# Mutating a nanobody against a plasmid stabilization system protein

The starting design is a nanobody that lies across the helices of a plasmid stabilization system protein from Pseudomonadota, with its CDR3 loop reaching a strand near the target's N-terminus.

Target sequence: MRLLWRPSAEEDRRAIFLYIATDNIAAAEALDDRIASCARQLLDFPGSGREGRISNTRELVIPGTRYLIVYSASQETTEIIRVLHTAQKWPPDEDSPEN

Starting nanobody: QVQLVESGGGSVQAGGSLRLSCAASGNLSSFDFVGWFRQAPGKEREGVAALRTSDGYTYYADSVKGRFTVSLDNAKNTVYLQMNSLKPEDTALYYCAAYTYRRIGDDGNYERTSYWGQGTQVTVSA

Co-folded model of the target and the binder:
């Protein structure tokens, strides 16, 4: 079983970290560690998220935070697609390019 | 292994200026961001200023905006913090840090790695 980070999820993680770190580095590190921990737990418990708003995806709310992980799971791979603040628009608008 | 070494700290009276330098043994432009953090006695470490290396965008704590400037000199592999209009509240141990994310191992982990200097003391007298 492999954990794969889609480039979009990698960018989400970096953007979240940078945004918080200028205000509170300890909080930024704690949230980033929790995102990584929750993503790794999906290797063992791929069904722990709910059915996602996009077909063939699931969504896991990160406990104690306002963030969620959008992911897909197969027999061999768990793919992290996005890491989003719950206030962010998801899915993207119908006419928007997929990012 | 990247090593970061701060310099330029010292004592100054309120209203004065100091310039901190952070020299790196590795290529600073290869990190996702580099920046300055500080810790005053009895307080938690806080962010001061950071620079995103991909495009040079800078971030500042509200308490230092307009007074401090972070910059990166790629030719000298050094990040700077110009501190103007210093206040007693700026008294702290100042750290340089660099952060990067990379894929590690066959499991596809995407992990944050940080490198920190030893710190340089800044003391601002009233």
């Amino acid at each position: 079983m492999r954990l794969l980070w889609r480039p979009s999820a990698e960018e989400d993680r970096r953007a979240i970290f940078l945004y918080i770190a200028t205000d509170n580095i300890a909080a930024a590190e704690a949230l980033d560690d929790r995102i990584a921990s929750c993503a790794r737990q999906l290797l063992d418990f791929p069904g722990s998220g709910r059915e996602g708003r996009i077909s063939n995806t699931r969504e896991l709310v990160i406990p104690g935070t306002r963030y969620l992980i959008v992911y897909s799971a197969s027999q061999e791979t768990t793919e992290i697609i996005r890491v989003l603040h719950t206030a962010q628009k998801w899915p993207p608008d119908e006419d928007s390019p997929e990012n | 292994q990247v090593q970061l070494v701060e310099s330029g700290g010292g004592s100054v009276q309120a209203g004065g200026s100091l310039r901190l330098s952070c020299a790196a043994s590795g290529n600073l432009s290869s990190f996702d961001f580099v920046g300055w953090f500080r810790q005053a006695p009895g307080k938690e470490r806080e962010g001061v200023a950071a620079l995103r290396t991909s495009d040079g965008y800078t971030y500042y704590a509200d308490s230092v905006k307009g007074r401090f400037t972070v910059s990166l000199d790629n030719a000298k592999n050094t990040v700077y913090l110009q501190m103007n209009s210093l206040k007693p509240e700026d008294t702290a141990l100042y750290y340089c840090a660099a952060y990067t994310y990379r894929r590690i191992g066959d499991d596809g982990n995407y992990e944050r790695t940080s490198y920190w200097g030893q710190g340089t003391q800044v003391t601002v007298s009233a």

Numbering is sequential along each chain and follows no antibody scheme. The binder's CDR1 meets target R14, F17 and L18, its CDR2 rests on T22, and its framework touches I25. CDR3 supplies the rest, from target L3 and W5 to an acidic patch at E29, D32 and D33.

Every structure and effect on binding here is computed, not measured. Each design is made from the best so far, called the reference, and compared with it.

## CDR3 across the helices and strand

Design 1 is Y99→K. Binder Y99 lies against target F17 and hydrogen-bonds to E29. Predicted effect on affinity: strongly detrimental. The variant has no reliable placement on the target. Lysine could in principle pair with E29, but is probably a poor neighbor for the F17 ring.

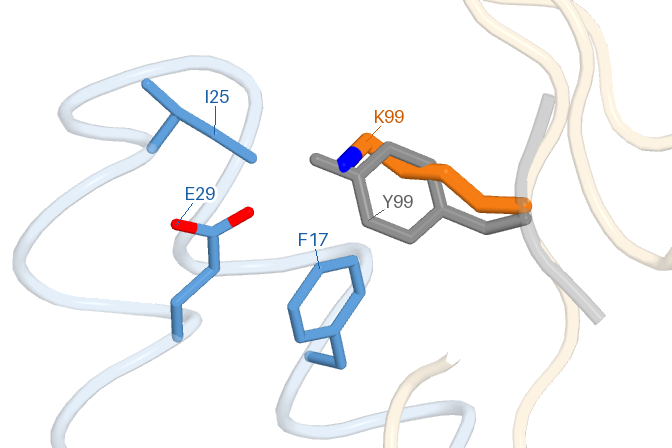
Y99→K laid onto the earlier pose, with the old side chain gray, the new one orange and target F17, I25 and E29 blue. The close-ups each come from a single predicted structure, whose polar contacts are dashed; only those that persist from model to model count as bonds in the text.

Design 2 is R103→K + Y110→P + R112→E. Binder R103 bonds to target E10 and the W5 backbone, binder Y110 contacts target W5, E10, R13 and R14, and binder R112 forms salt bridges with target D32 and D33. With the reference as the baseline, the set sharply lowers predicted affinity. No dependable pose emerges. Glutamate may repel the acidic patch and proline may distort the loop, but neither is tested alone.

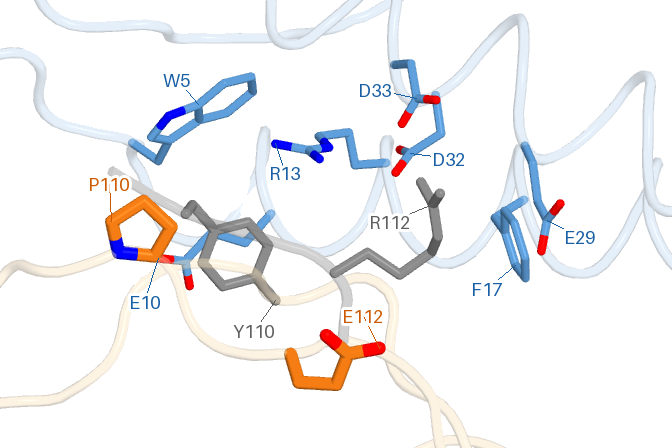
Y110→P and R112→E laid onto the earlier pose, near target W5, E10, R13, D32 and D33.

Design 3 is Y101→F. Binder Y101 sits against target R13, R14 and D32, hydrogen-bonding to the aspartate. The mutation appears beneficial to predicted binding, and this design becomes the reference. F101 contacts target R14, F17 and D32, while binder F33 trades target F17 for R14. Without its hydroxyl, the ring seems to settle toward F17, a nonpolar contact that may outweigh the lost bond.

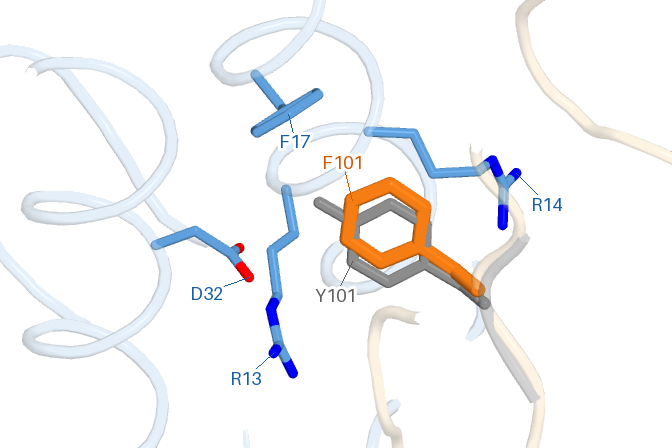
Y101→F among target R13, R14, F17 and D32.

Design 4 is Y99→W + F101→L + Y110→F + S114→T. In the reference, binder Y99 and F101 both meet target F17, binder Y110 covers target W5, E10 and R13, and binder S114 grazes target E29. The set is predicted to render the binder far less sticky. Its placement is uncertain. Each swap looks mild, but resizing two neighbors of F17 at once may spoil the fit.

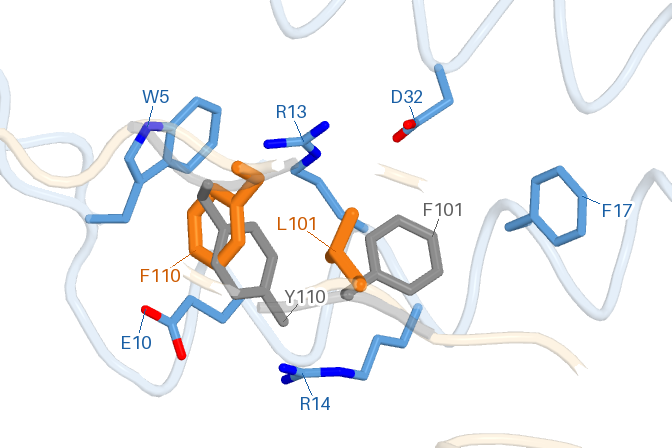
Y110→F and F101→L with target W5, E10, R13, R14, F17 and D32.

Design 5 is S30→D + F101→Y + D107→Y + N109→D. Binder S30 has no lasting contact, F101 lies by target F17, D107 brushes target L3, and N109 hydrogen-bonds to target R40. Expected effect on affinity: strongly detrimental. Y107 reaches target R2 and D109 pairs with R40, while Y101 regains its hydrogen bond and leaves F17. Undoing design 3 likely explains part of the loss; the rest cannot be assigned.

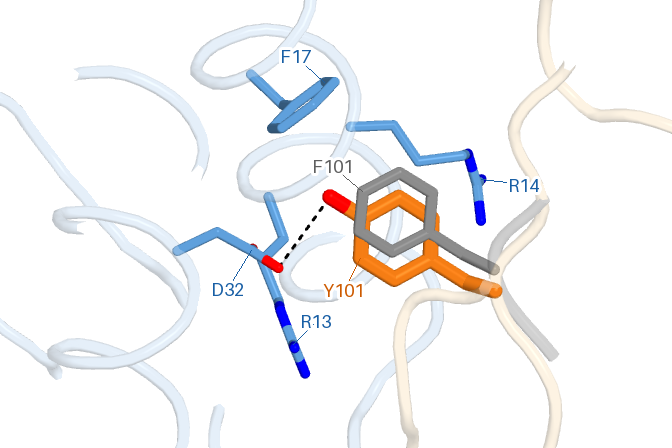
F101→Y beside target R13, R14, F17 and D32.

Design 6 is Y110→I. Binder Y110 rests on target W5, E10 and R13, with a side-chain hydrogen bond to R14 and a backbone one to R13. The mutation keeps predicted affinity near the baseline and is not carried forward. Isoleucine preserves the packing and the backbone bond, suggesting that the ring and its bond to R14 are dispensable.

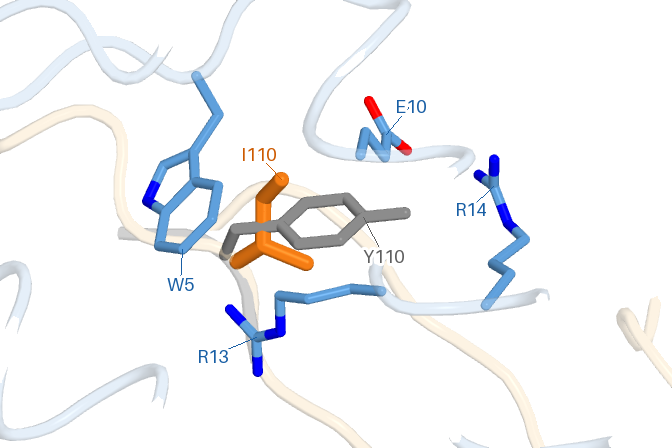
Y110→I against target W5, E10, R13 and R14.

Design 7 is Y99→I. Binder Y99 now touches target F17 and I25 and hydrogen-bonds to E29. The mutation appears detrimental to modelled binding. I99 keeps only F17, so the shorter side chain probably pays for losing I25 and E29.

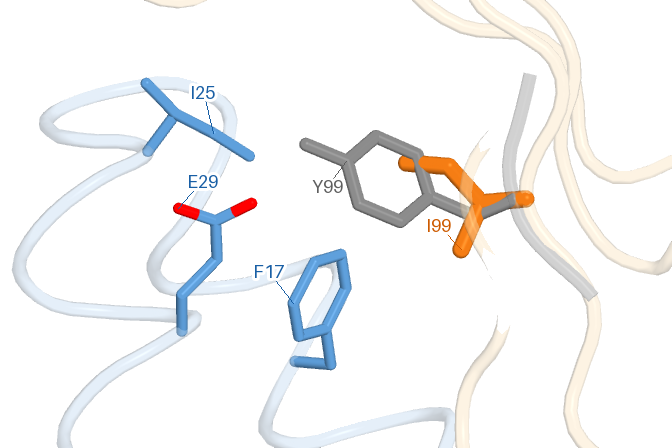
Y99→I near target F17, I25 and E29.

Design 8 is T113→V, at a binder position with no consistent target contact. It is predicted to leave the binder less sticky. Valine makes no lasting contact either, so the contacts do not explain the result.

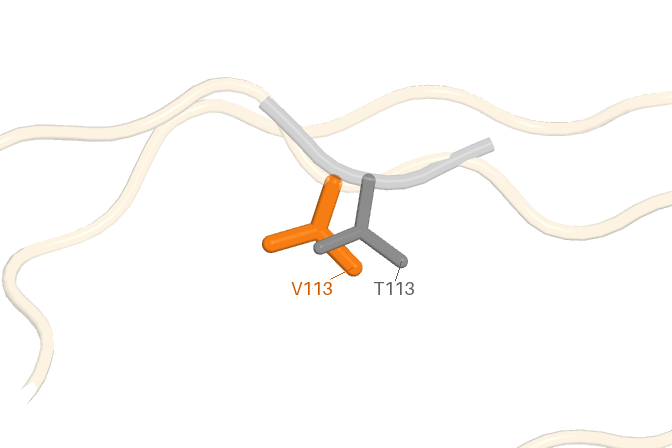
T113→V, with no target residue close enough to draw.

Design 9 is F101→Y + D107→Y + Y110→A. Binder F101 meets target R14, F17 and D32, D107 skims target L3, and Y110 covers target W5, E10 and R13. Against the reference, the set greatly lowers expected affinity. No pose is well defined. Alanine may be too small for the packing that isoleucine preserves, though the other two mutations also feature in the unfavorable design 5.

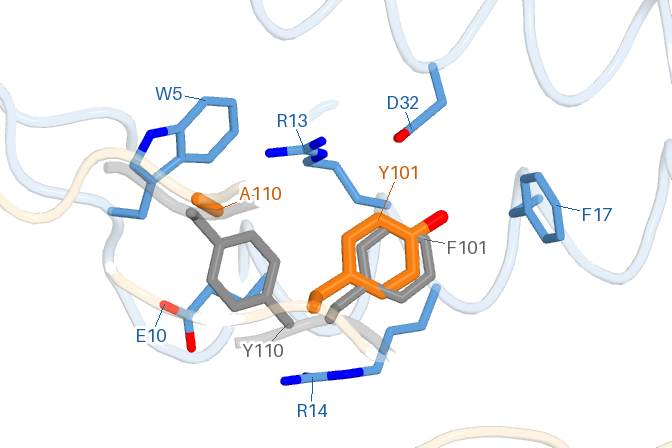
F101→Y and Y110→A with target W5, E10, R13, R14, F17 and D32.

## The acidic patch and the CDR1 side

Design 10 is R112→I. Binder R112 runs along target F17 and E29 and pairs with target D32 and D33, close to the like charge of target R13. The mutation appears severely detrimental to predicted binding. The binder cannot be placed reliably, which suggests that the salt bridges matter much more than any repulsion from R13.

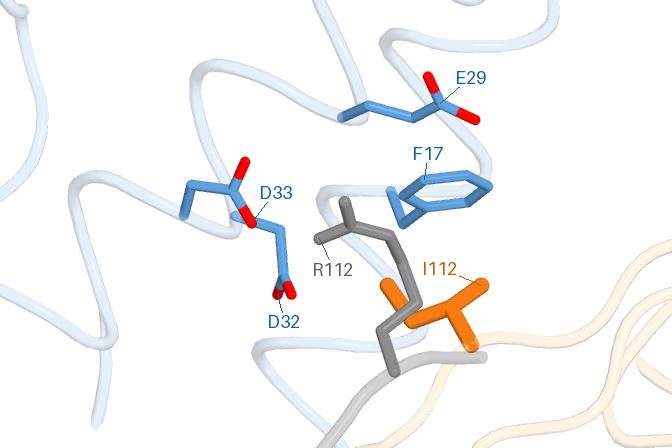
R112→I with target F17, E29, D32 and D33.

Design 11 is F33→R in CDR1, where the binder's ring lies against target R14 and L18. It renders the modelled binder less sticky. R33 keeps L18 but loses R14, and the pose shifts, adding a backbone bond between binder G47 and target D23. A positive charge is probably unwelcome beside R14.

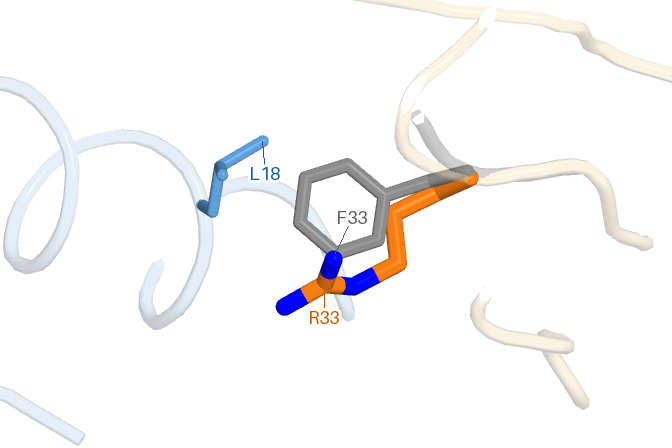
F33→R near target L18, with the old binder laid onto the new pose.

## The CDR3 tip and the surrounding loops

Design 12 is I104→V + N109→L + Y110→I. Binder I104 has no regular partner, N109 hydrogen-bonds to target R40, and Y110 covers target W5, E10 and R13. Computed effect on affinity: beneficial. All three mutations join F101 in the reference.

L109 lies against target R40 and L43, binder D107 also reaches L43, and the backbone of binder G108 bonds to target W5. Binder Y99 loses its hydrogen bond to target E29, and R103 its bond to the W5 backbone. Since Y110→I alone is neutral, nonpolar packing by L109 is a plausible source of the gain, though no design isolates it.

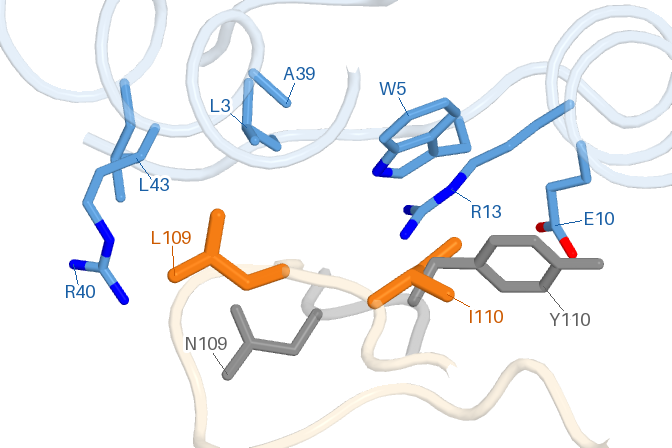
Y110→I and N109→L near target W5, E10, R13, R40 and L43.

Design 13 is S30→D, at a CDR1 position without a stable target contact. Relative to the reference, predicted affinity stays about level, and the mutation is not kept. Aspartate finds no partner either, which likely explains the indifference.

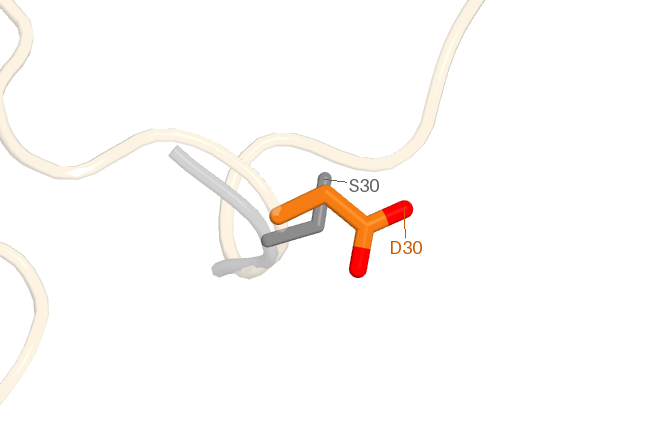
S30→D, with no target residue within drawing range.

Design 14 is D32→E + D106→Q + G108→S + L109→N. Binder D32 touches target R14, D106 grazes target R2, G108 bonds to target W5, and L109 meets target R40 and L43. The set appears highly detrimental to computed binding. Binder E32 gains a salt bridge to R14, S108 touches target L4, and N109 bonds to W5. However, binder D107 loses L43 and its backbone bond to target L3, so a displaced loop tip may outweigh the new contacts.

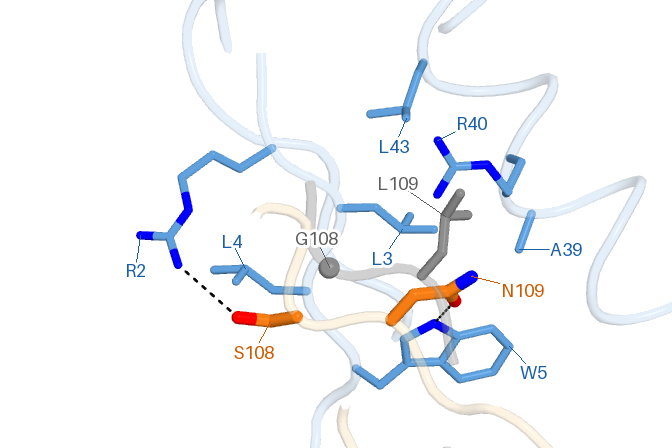
L109→N and G108→S near target L3, L4, W5, R40 and L43.

Design 15 is F101→K. Binder F101 now nestles among target R13, R14 and F17. Lysine is expected to make the binder much less sticky. No trustworthy pose results. The likely cause is the loss of ring packing, together with a positive charge beside two arginines.

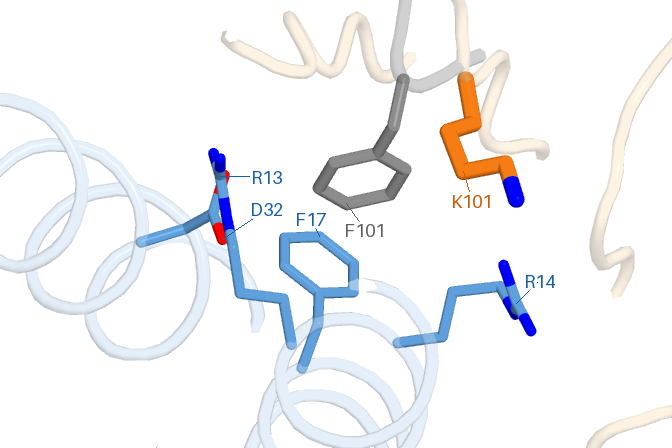
F101→K with target R13, R14, F17 and D32.

## CDR2 and its neighboring loops

Design 16 is A50→L + F101→Q + D107→E. Binder A50 skims target L18, F101 sits among target R13, R14 and F17, and D107 holds target L3 and L43. Predicted effect on affinity: strongly detrimental. E107 adds a salt bridge to target R40 and L50 brushes target A21, but Q101 makes only glancing contacts. Losing the ring is the likeliest cost.

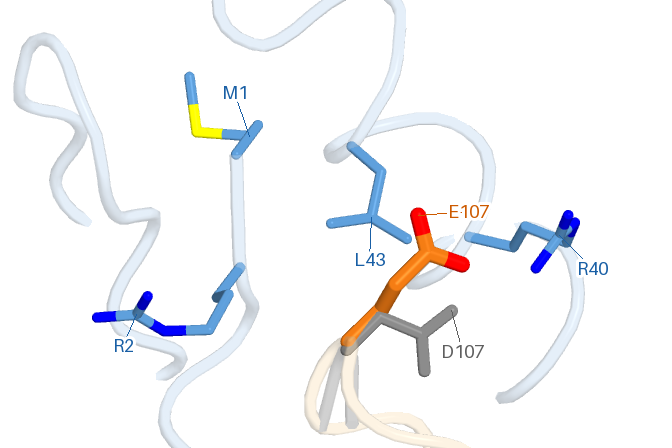
D107→E near target M1, R2, R40 and L43.

Design 17 is D32→G + F33→R + Y59→F. Binder D32 and F33 share target R14, F33 also meets target L18, and Y59 rests on target T22. Taking the reference as the baseline, the set steeply lowers modelled affinity. The binder adopts a different pose, with F59 on target Q41 and F45 and R33 only grazing the surface around target R40. The CDR1 mutations may release its hold on R14 and L18.

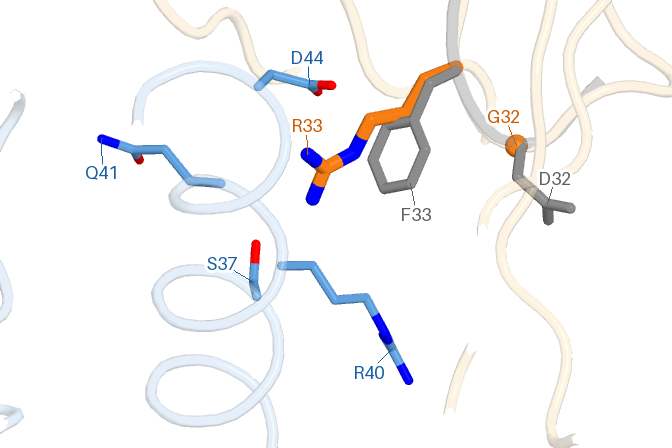
F33→R and D32→G with target S37, R40, Q41 and D44, the old binder laid onto the new pose.

Design 18 is S30→D + R52→E + Y99→I + D107→E. Binder S30 has no fixed partner, R52 forms a salt bridge with target E11, Y99 touches target F17, and D107 holds target L3 and L43. The set appears beneficial to predicted binding, and all four mutations enter the reference.

E107 keeps both contacts and reaches target R40, I99 retains F17, and E52 gives up E11. Binder framework residues R45 and G47 gain backbone bonds to target I25 and A21. The longer acid at 107 may help, although it does not rescue design 16 and is never tested alone. Y99→I perhaps costs less than in design 7 because the tyrosine has already lost its bond to target E29.

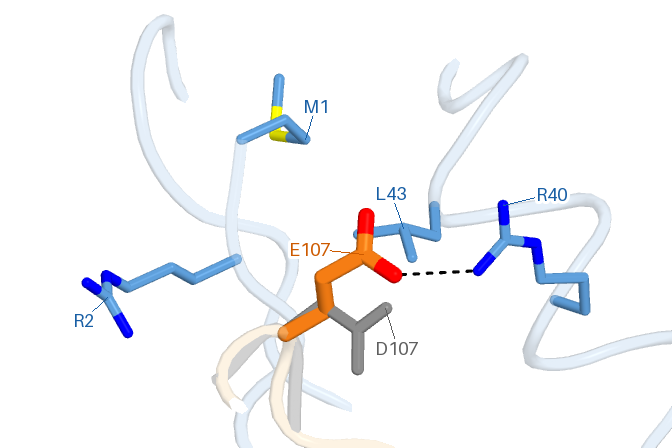
D107→E alongside target M1, R2, R40 and L43.

## The whole interface

Design 18 is the best overall, with a confidently modelled interface and far better predicted binding than the start. It carries S30→D + R52→E + Y99→I + Y101→F + I104→V + D107→E + N109→L + Y110→I.

Final nanobody: QVQLVESGGGSVQAGGSLRLSCAASGNLSDFDFVGWFRQAPGKEREGVAALETSDGYTYYADSVKGRFTVSLDNAKNTVYLQMNSLKPEDTALYYCAAITFRRVGDEGLIERTSYWGQGTQVTVSA

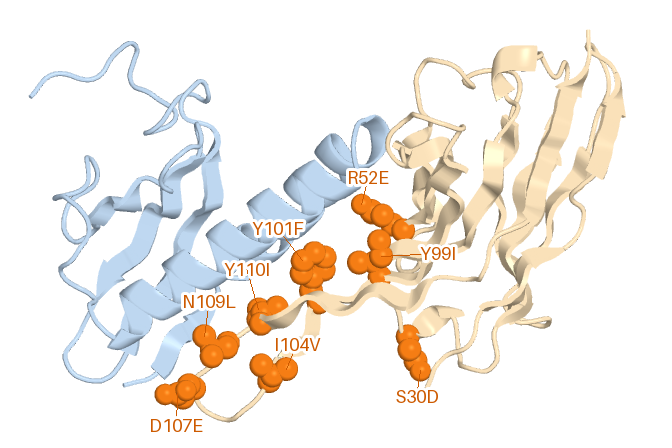
The final complex, with the target pale blue, the binder pale orange and side chains that differ from the start as orange spheres.

The predictions favor a binder anchored by phenylalanine at 101, among target R13, R14 and F17, and by arginine at 112, paired with target D32 and D33. Phenylalanine at binder position 33 covers target R14 and L18. Single mutations support all three choices.

Binder position 110 accepts tyrosine or isoleucine against target W5 and E10. Position 99 suits a side chain that packs against target F17, with isoleucine unfavorable alone but accommodated in the final combination. On evidence from combinations only, the CDR3 tip favors glutamate at 107, glycine at 108 and leucine at 109, which bond to the target's strand and engage its R40 and L43. The framework completes the interface along target A21 to I25.

The predictions disfavor positive charge at binder positions 33, 99 and 101, loss of R112, and valine at 113. New salt bridges do not appear to compensate for losing the ring at 101 or loosening the CDR3 tip.